The target was a DUF1508 domain-containing protein from Bordetella hinzii.

Target sequence: MPASTAVIPDRQESIMASWFELRRDGSGRYHFVLKDRHGETILTSNAYPSAAAAQAGIAAVQAHCTDGTCYLKEATGDGRCYFTLLQSDGKPIASSEVYGNEAARALAIQSLKDSGTTQDIRPAPAPAAARQTAVAMPAAAV

Starting nanobody (VHH), numbered sequentially along the chain: QVQLQESGGGLVQAGGSLRLSCAASGNPDSNREMGWYRQAPGKEREFVAAIFWSGRAFYADSVKGRFTISRDNAKNTVYLQMNSLKPEDTAVYYCASFLGHYWGQGTQVTVSS

Predicted starting complex, target first:
Amino acid sequence: MPASTAVIPDRQESIMASWFELRRDGSGRYHFVLKDRHGETILTSNAYPSAAAAQAGIAAVQAHCTDGTCYLKEATGDGRCYFTLLQSDGKPIASSEVYGNEAARALAIQSLKDSGTTQDIRPAPAPAAARQTAVAMPAAAV
Amino acid sequence: QVQLQESGGGLVQAGGSLRLSCAASGNPDSNREMGWYRQAPGKEREFVAAIFWSGRAFYADSVKGRFTISRDNAKNTVYLQMNSLKPEDTAVYYCASFLGHYWGQGTQVTVSS
Repeated sequence: MPASTAVIPDRQESIMASWFELRRDGSGRYHFVLKDRHGETILTSNAYPSAAAAQAGIAAVQAHCTDGTCYLKEATGDGRCYFTLLQSDGKPIASSEVYGNEAARALAIQSLKDSGTTQDIRPAPAPAAARQTAVAMPAAAV
Repeated sequence: QVQLQESGGGLVQAGGSLRLSCAASGNPDSNREMGWYRQAPGKEREFVAAIFWSGRAFYADSVKGRFTISRDNAKNTVYLQMNSLKPEDTAVYYCASFLGHYWGQGTQVTVSS
């Protein structure tokens, strides 16, 4: 009973509920994603050559996401909708997921204006290729 | 699964021109933005140009006015016309889609001085 009546987000819940994840791929390139409170991806960034460049990209999202003029609305070849967030100089920072229609895209843009300023940045997970099966490996193979 | 096949690289004298091509096949997300990145020896891979399905194009400052990206949506193919080439344009050029999350094996461009 207390759990069903106690779940009231405070005024900072939307900021704390979204987060950036800084990721590294198997080729050593970096990118980030922005996640909503349900863990669904809102944005996927450019691929960057370094963690520092990816961090600068996160800062660019935080600085530009409240400015509606930074949103480039585009369509896929099959007519679905997405957007790309731009820097003030017009260069792309990150692209959204693909939506079925313009109304869904408009809602996603409005949501990003609320959530893209989050200061919650989480490190990239360890590469899966580095995992070893040490339990199955003989000691002589080390 | 997106497959990207680059072609058109080679050796060219400074001031010359080359045209790169990239054919995309597979996954419907290949009909989003496509583009080119490059990596010179001892340098990090850098953005060169991108083009959206609409034909809207974006360029790195270092290539603006010299390179032109275009696409043929019926062939799902993207082109990079590289004019006024300089020795500093020497690199492996990678076709990429979805802001560099999918890419091909690369094609070598060498600009002799």

The structures and binding effects described here may be plausible, but all of them were computed and none was measured.

Round 1 changed the binder's phenylalanine 98 to leucine, in CDR3, and the variant ranked worse than the starting design. Phe98 had packed against Thr44, on a strand of the target, whereas Leu98 found no lasting contact. The binder's neighbouring Leu99 also lost its packing against target Ser95. Leucine is hydrophobic too, but it is smaller and lacks a flat ring, so it probably could not reach the same surface. The starting design remained the running best.

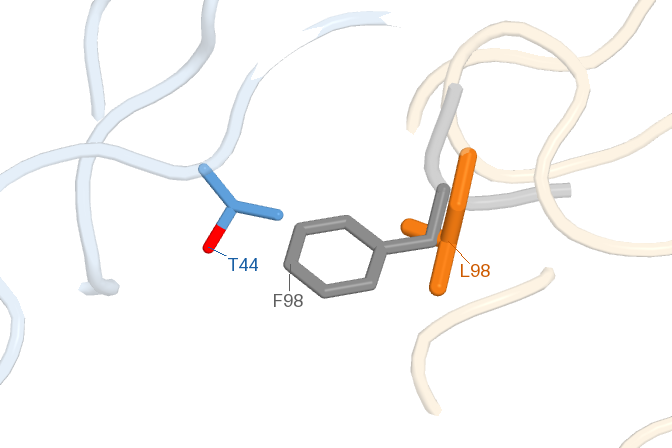
Phenylalanine 98 to leucine near target Thr44, with the old side chain in gray, the new one in orange and the target in blue. Only one of the repeated predictions is pictured each time, with dashes for its possible hydrogen bonds; the description keeps to bonds found in a majority of the models.

In round 2, arginine 32 to tyrosine in CDR1 was predicted to be highly damaging. The binder's Arg32 had lain against target Tyr82 and Val98 and made a hydrogen bond to the backbone of target Ser96. With tyrosine, the complex could not be modelled with confidence. Arginine offers both a long, flexible stem for packing and a charged tip that donates hydrogen bonds, and a rigid aromatic ring may have been unable to do both jobs. The edit was dropped.

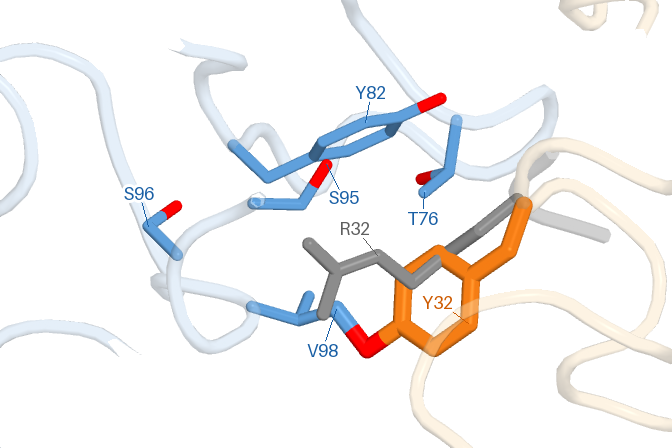
Arginine 32 to tyrosine, with target Thr76, Tyr82, Ser95, Ser96 and Val98.

Round 3 took glycine 100 to isoleucine in CDR3, giving a nanobody predicted to bind worse than the running best. Gly100 had only grazed target Ala47, and the variant had no reliable binding pose. The glycine sat between the binder's Leu99 and His101, both hydrogen-bonded to the target's backbone. A bulky, branched residue may have crowded that stretch or restricted the bend it needed. Glycine was kept.

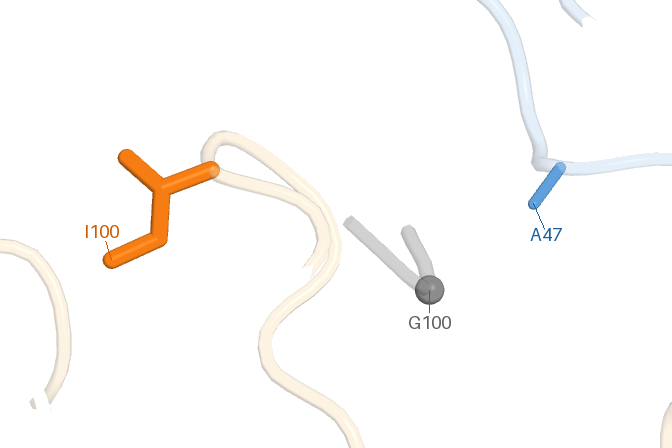
Glycine 100 to isoleucine, with the variant laid onto the earlier design's pose beside target Ala47.

The edit in round 4, phenylalanine 58 to tyrosine in CDR2, was predicted to be advantageous. The binder's Phe58 had packed against target Leu72, Gly90 and Pro92, and Tyr58 retained only the contact with Pro92. Aromatic rings stack well on proline, and tyrosine preserved that pairing while adding a hydroxyl that could suit a partly exposed site. No new hydrogen bond to the target appeared, however, and the contacts did not explain the gain. The Tyr58 design became the running best.

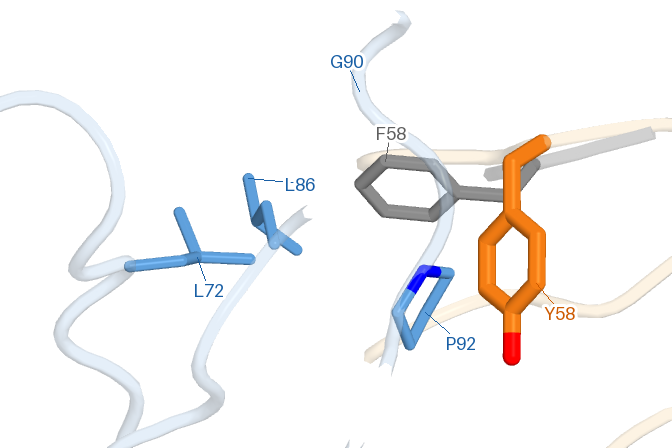
Phenylalanine 58 to tyrosine, with target Leu72, Leu86, Gly90 and Pro92.

Round 5 changed asparagine 31 to isoleucine in CDR1, and the result ranked better than the running best. The binder's Asn31 had made a backbone hydrogen bond with target Gly77 in the starting model, but in the Tyr58 design it only brushed Ala75, Thr76 and Gly77. Ile31 had no consistent contact with the target at all. Nearby, the binder's Asp29 gained packing against target Val98, which suggested an indirect benefit through the way CDR1 settled. Ile31 was carried forward with Tyr58.

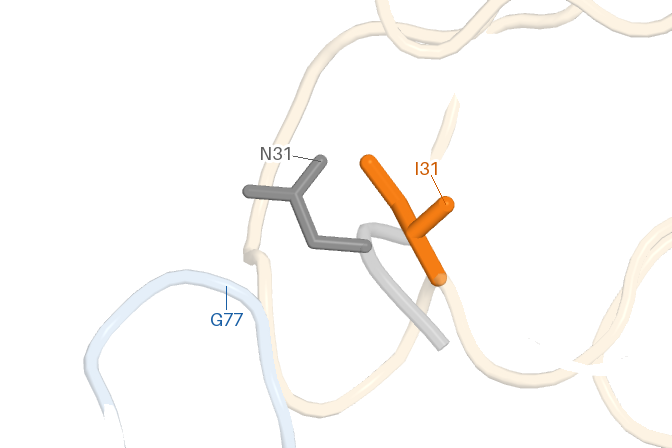
Asparagine 31 to isoleucine, near target Gly77.

Arginine 32 to isoleucine, the CDR1 edit of round 6, was predicted to be strongly deleterious. In the running best, the binder's Arg32 still packed on target Tyr82 and bonded to the backbone of target Ser96. The isoleucine variant yielded no trustworthy pose. Its short hydrocarbon side chain could not donate a hydrogen bond, and the result suggested that hydrophobic packing alone was not enough here. Arg32 stayed.

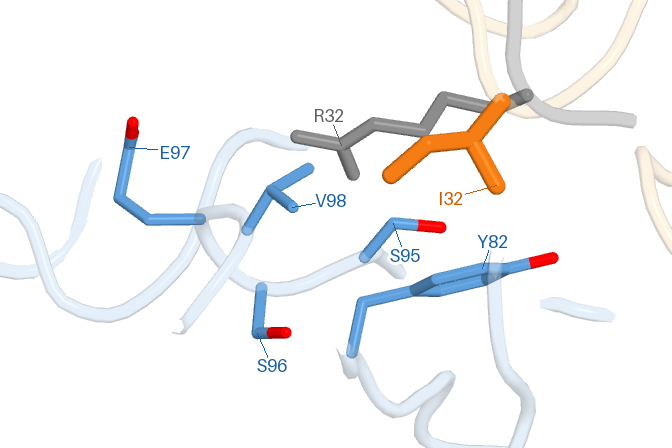
Arginine 32 to isoleucine, with target Tyr82, Ser95, Ser96, Glu97 and Val98.

Round 7 applied phenylalanine 98 to leucine in CDR3 again, now alongside Tyr58 and Ile31, and it ranked far worse than the running best. As before, the binder's Phe98 rested on target Thr44 and leucine failed to hold any contact. Seeing the same loss in two backgrounds strengthened the inference that the ring's size and shape mattered. The edit was not kept.

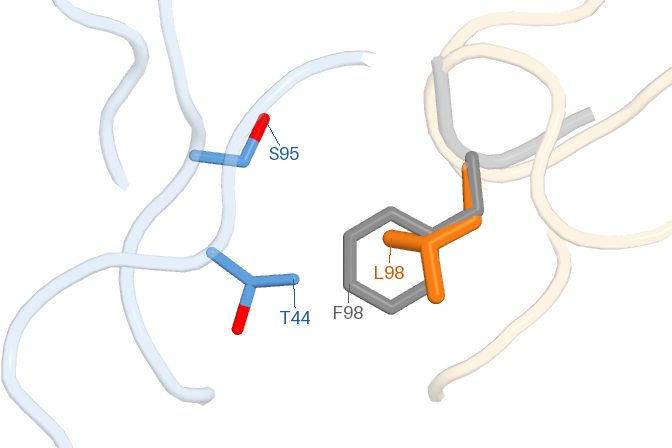
Phenylalanine 98 to leucine, with target Thr44 and Ser95.

With phenylalanine 98 to glutamate in round 8, the nanobody was predicted to bind much worse. The edit removed the CDR3 ring that had covered target Thr44, and no dependable pose emerged. Glutamate put a negative charge, which is costly to shield from water, where a broad nonpolar surface had been. Taken with the leucine variants, this pointed to a need for aromatic bulk at the position. The running best was unchanged.

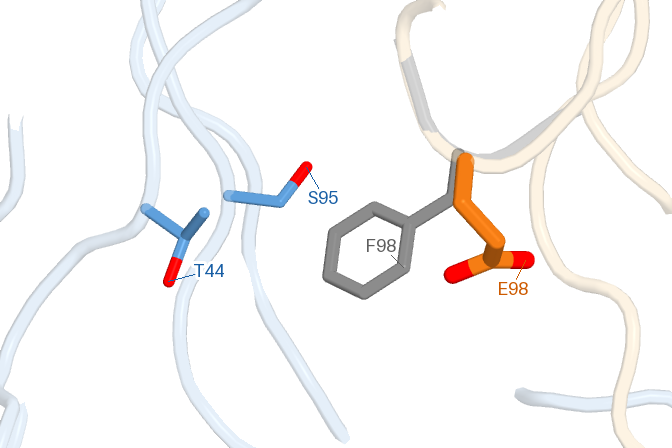
Phenylalanine 98 to glutamate, with target Thr44 and Ser95.

Round 9 tested tyrosine 59 to tryptophan in CDR2, an edit predicted to be neutral. The binder's Tyr59 had only a glancing contact with Lys91, in a loop of the target, and the same was true of Trp59. The position appeared to lie at the margin of the interface, where a larger ring neither added packing nor got in the way. With no clear gain, Tyr59 was retained.

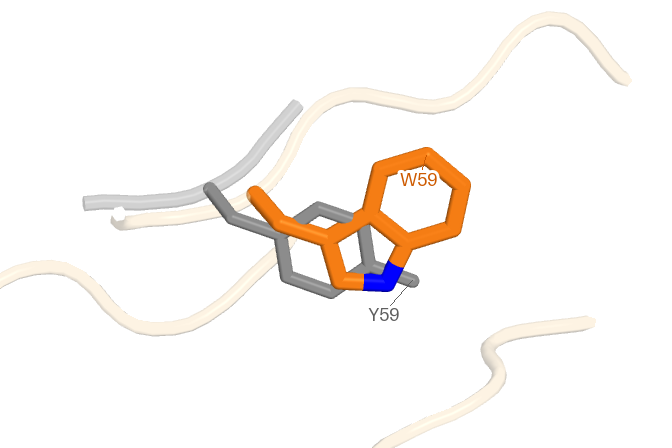
Tyrosine 59 to tryptophan, with no target residue close enough to be drawn.

In round 10, arginine 56 to proline in CDR2 ranked far worse than the running best. Pro56 packed on target Leu72 just as Arg56 had, but the nanobody shifted on the target. The binder's framework Phe47 gained contacts with target Gly90 and Lys91, and its Phe52 with target Leu86. Meanwhile the binder's Asp29 lost its salt bridge with target Arg80 and its packing on target Val98, although it also moved away from the like charge of target Asp78. Proline constrains the backbone, and it may have reshaped CDR2 enough to tilt the binder, with the new contacts failing to make up for those lost in CDR1. The edit was discarded.

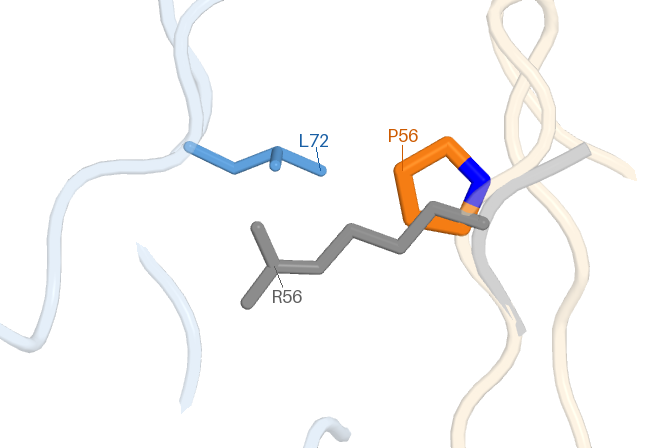
Arginine 56 to proline beside target Leu72, with the old binder laid onto the new pose.

Round 11 changed arginine 32 to glutamate in CDR1, which was predicted to be severely damaging. The binder's Arg32 had packed on target Tyr82 and bonded to the backbone of target Ser96, while the placement of the glutamate variant was uncertain. A carboxylate cannot donate a hydrogen bond to a backbone carbonyl. Since aromatic, aliphatic and acidic replacements had all fared badly, the likely requirement was arginine's combination of reach and a positive, hydrogen-donating tip. Arg32 was again kept.

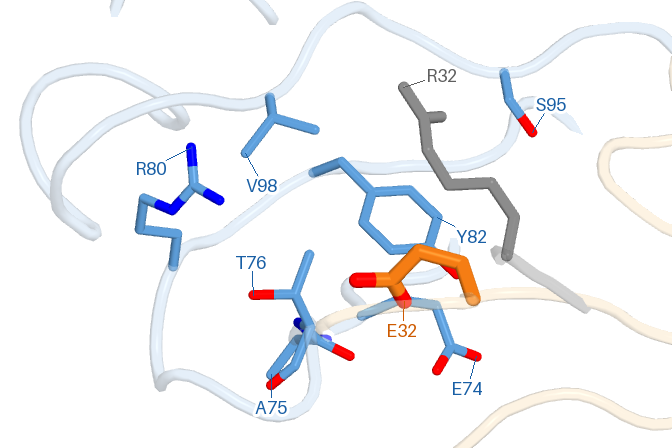
Arginine 32 to glutamate, with the variant laid onto the earlier design's pose near target Glu74, Ala75, Thr76, Arg80, Tyr82, Ser95 and Val98.

A large predicted loss of binding followed glutamate 33 to phenylalanine, the CDR1 edit in round 12. The binder's Glu33 had hydrogen-bonded to target Tyr82 in the starting model but made only marginal contact with it in the running best. The phenylalanine variant gave no convincing pose. So light a contact did not account for so large a loss, though the ring may have crowded the interface or disturbed the adjacent Arg32 of the binder. Glu33 stayed in place.

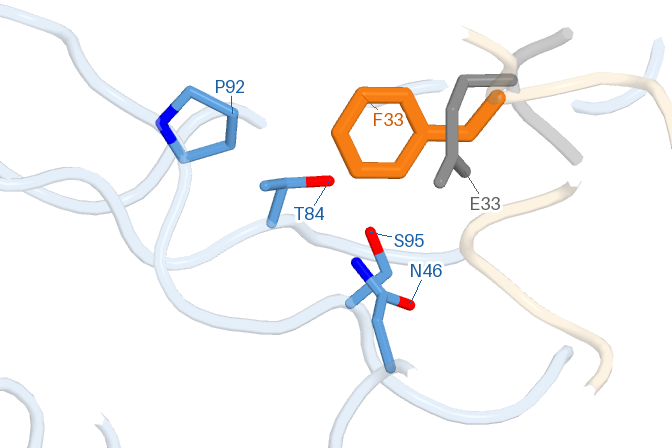
Glutamate 33 to phenylalanine, with target Asn46, Thr84, Pro92 and Ser95.

Round 13 took phenylalanine 52 to leucine in CDR2 and was predicted to be strongly deleterious. The binder's Phe52 had spread across target Leu72, Glu74 and Thr84, all on strands, and reached the loop residue Pro92. With leucine, the model could not place the nanobody confidently. A flat ring can cover side chains from neighbouring strands at once, and the smaller leucine probably left part of that patch unfilled. The running best kept Phe52.

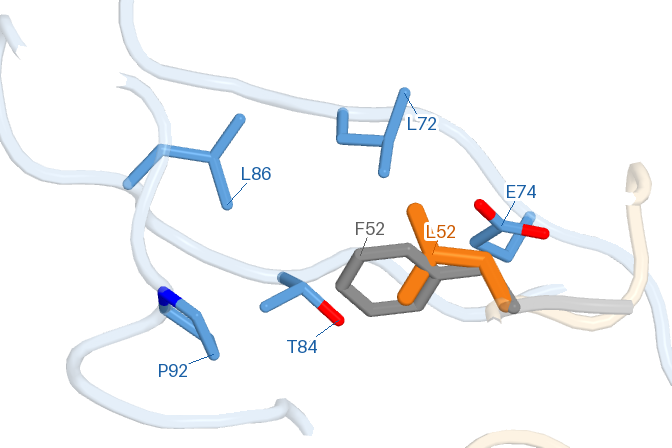
Phenylalanine 52 to leucine, with the variant laid onto the earlier design's pose near target Leu72, Glu74, Thr84, Leu86 and Pro92.

In round 14, leucine 99 to valine in CDR3 gave a design predicted to bind far worse. The binder's Leu99 had packed among target Asn46, Pro92, Ala94 and Ser95, while its backbone hydrogen-bonded to that of target Ala47. The valine variant had no reliable pose. Valine is shorter and branches closer to the backbone, so it probably could not reach into this site while keeping the backbone pairing. The edit was set aside.

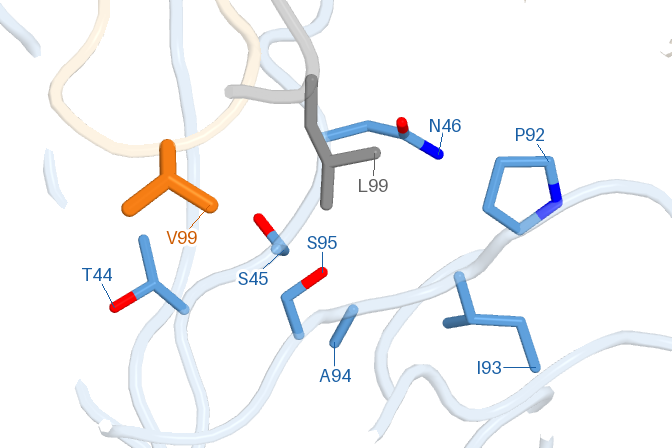
Leucine 99 to valine, with the variant laid onto the earlier design's pose near target Thr44, Ser45, Asn46, Pro92, Ile93, Ala94 and Ser95.

Round 15 changed leucine 99 to phenylalanine in CDR3, and this was predicted to be beneficial. Like Leu99, Phe99 made the backbone hydrogen bond with target Ala47 and packed on target Asn46, Pro92 and Ser95, but it exchanged the contact with Ala94 for one with Thr84. The pose shifted, and the binder's Asp29 no longer sat close to the like charge of target Asp78. The order of valine, leucine and phenylalanine suggested that the site rewarded a larger hydrophobic side chain, though reduced repulsion may also have helped. This design became the running best.

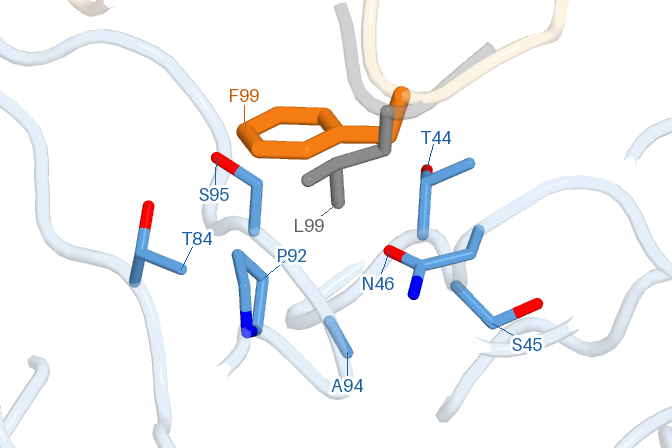
Leucine 99 to phenylalanine, with target Thr44, Ser45, Asn46, Thr84, Pro92, Ala94 and Ser95.

The best design overall carried three edits: asparagine 31 to isoleucine, phenylalanine 58 to tyrosine and leucine 99 to phenylalanine. It ranked far better than the starting nanobody, and its interface was predicted with confidence.

Final sequence: QVQLQESGGGLVQAGGSLRLSCAASGNPDSIREMGWYRQAPGKEREFVAAIFWSGRAYYADSVKGRFTISRDNAKNTVYLQMNSLKPEDTAVYYCASFFGHYWGQGTQVTVSS

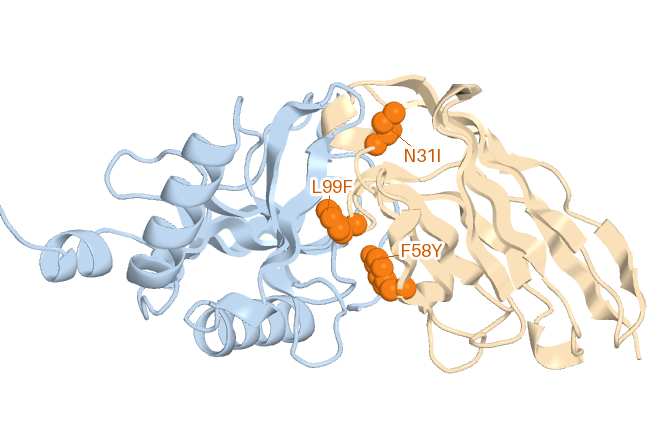
The whole final complex, with the target in pale blue, the binder in pale orange and the side chains that differ from the start as orange spheres.

Against this target, the predictions favored aromatic side chains laid across the strands and adjoining loops. On the binder, these were Phe52 over target Leu72, Glu74 and Thr84, Tyr58 on target Pro92, Phe98 on target Thr44, and Phe99 among target Asn46, Thr84, Pro92 and Ser95. They also favored arginine at binder position 32, which in the final model packed on target Tyr82 and hydrogen-bonded to Ser95 and the backbone of Ser96. CDR3 held the target's backbone at Ala47 and Ser45 through the binder's Phe99 and His101, with glycine preferred between them. Further support came from the binder's Asp29 pairing with target Arg80, Ser54 bonding to target Glu74, and Trp53 resting on target Thr76 and Gly77, although none of these was edited.

At the margins, isoleucine was favored over asparagine at binder position 31, and position 59 tolerated either aromatic residue tried. The changes to avoid, by these predictions, were smaller side chains at binder positions 52, 98 and 99, a negative charge at 98, loss of the arginine at 32, proline at 56, and bulky hydrophobic replacements for Glu33 or Gly100.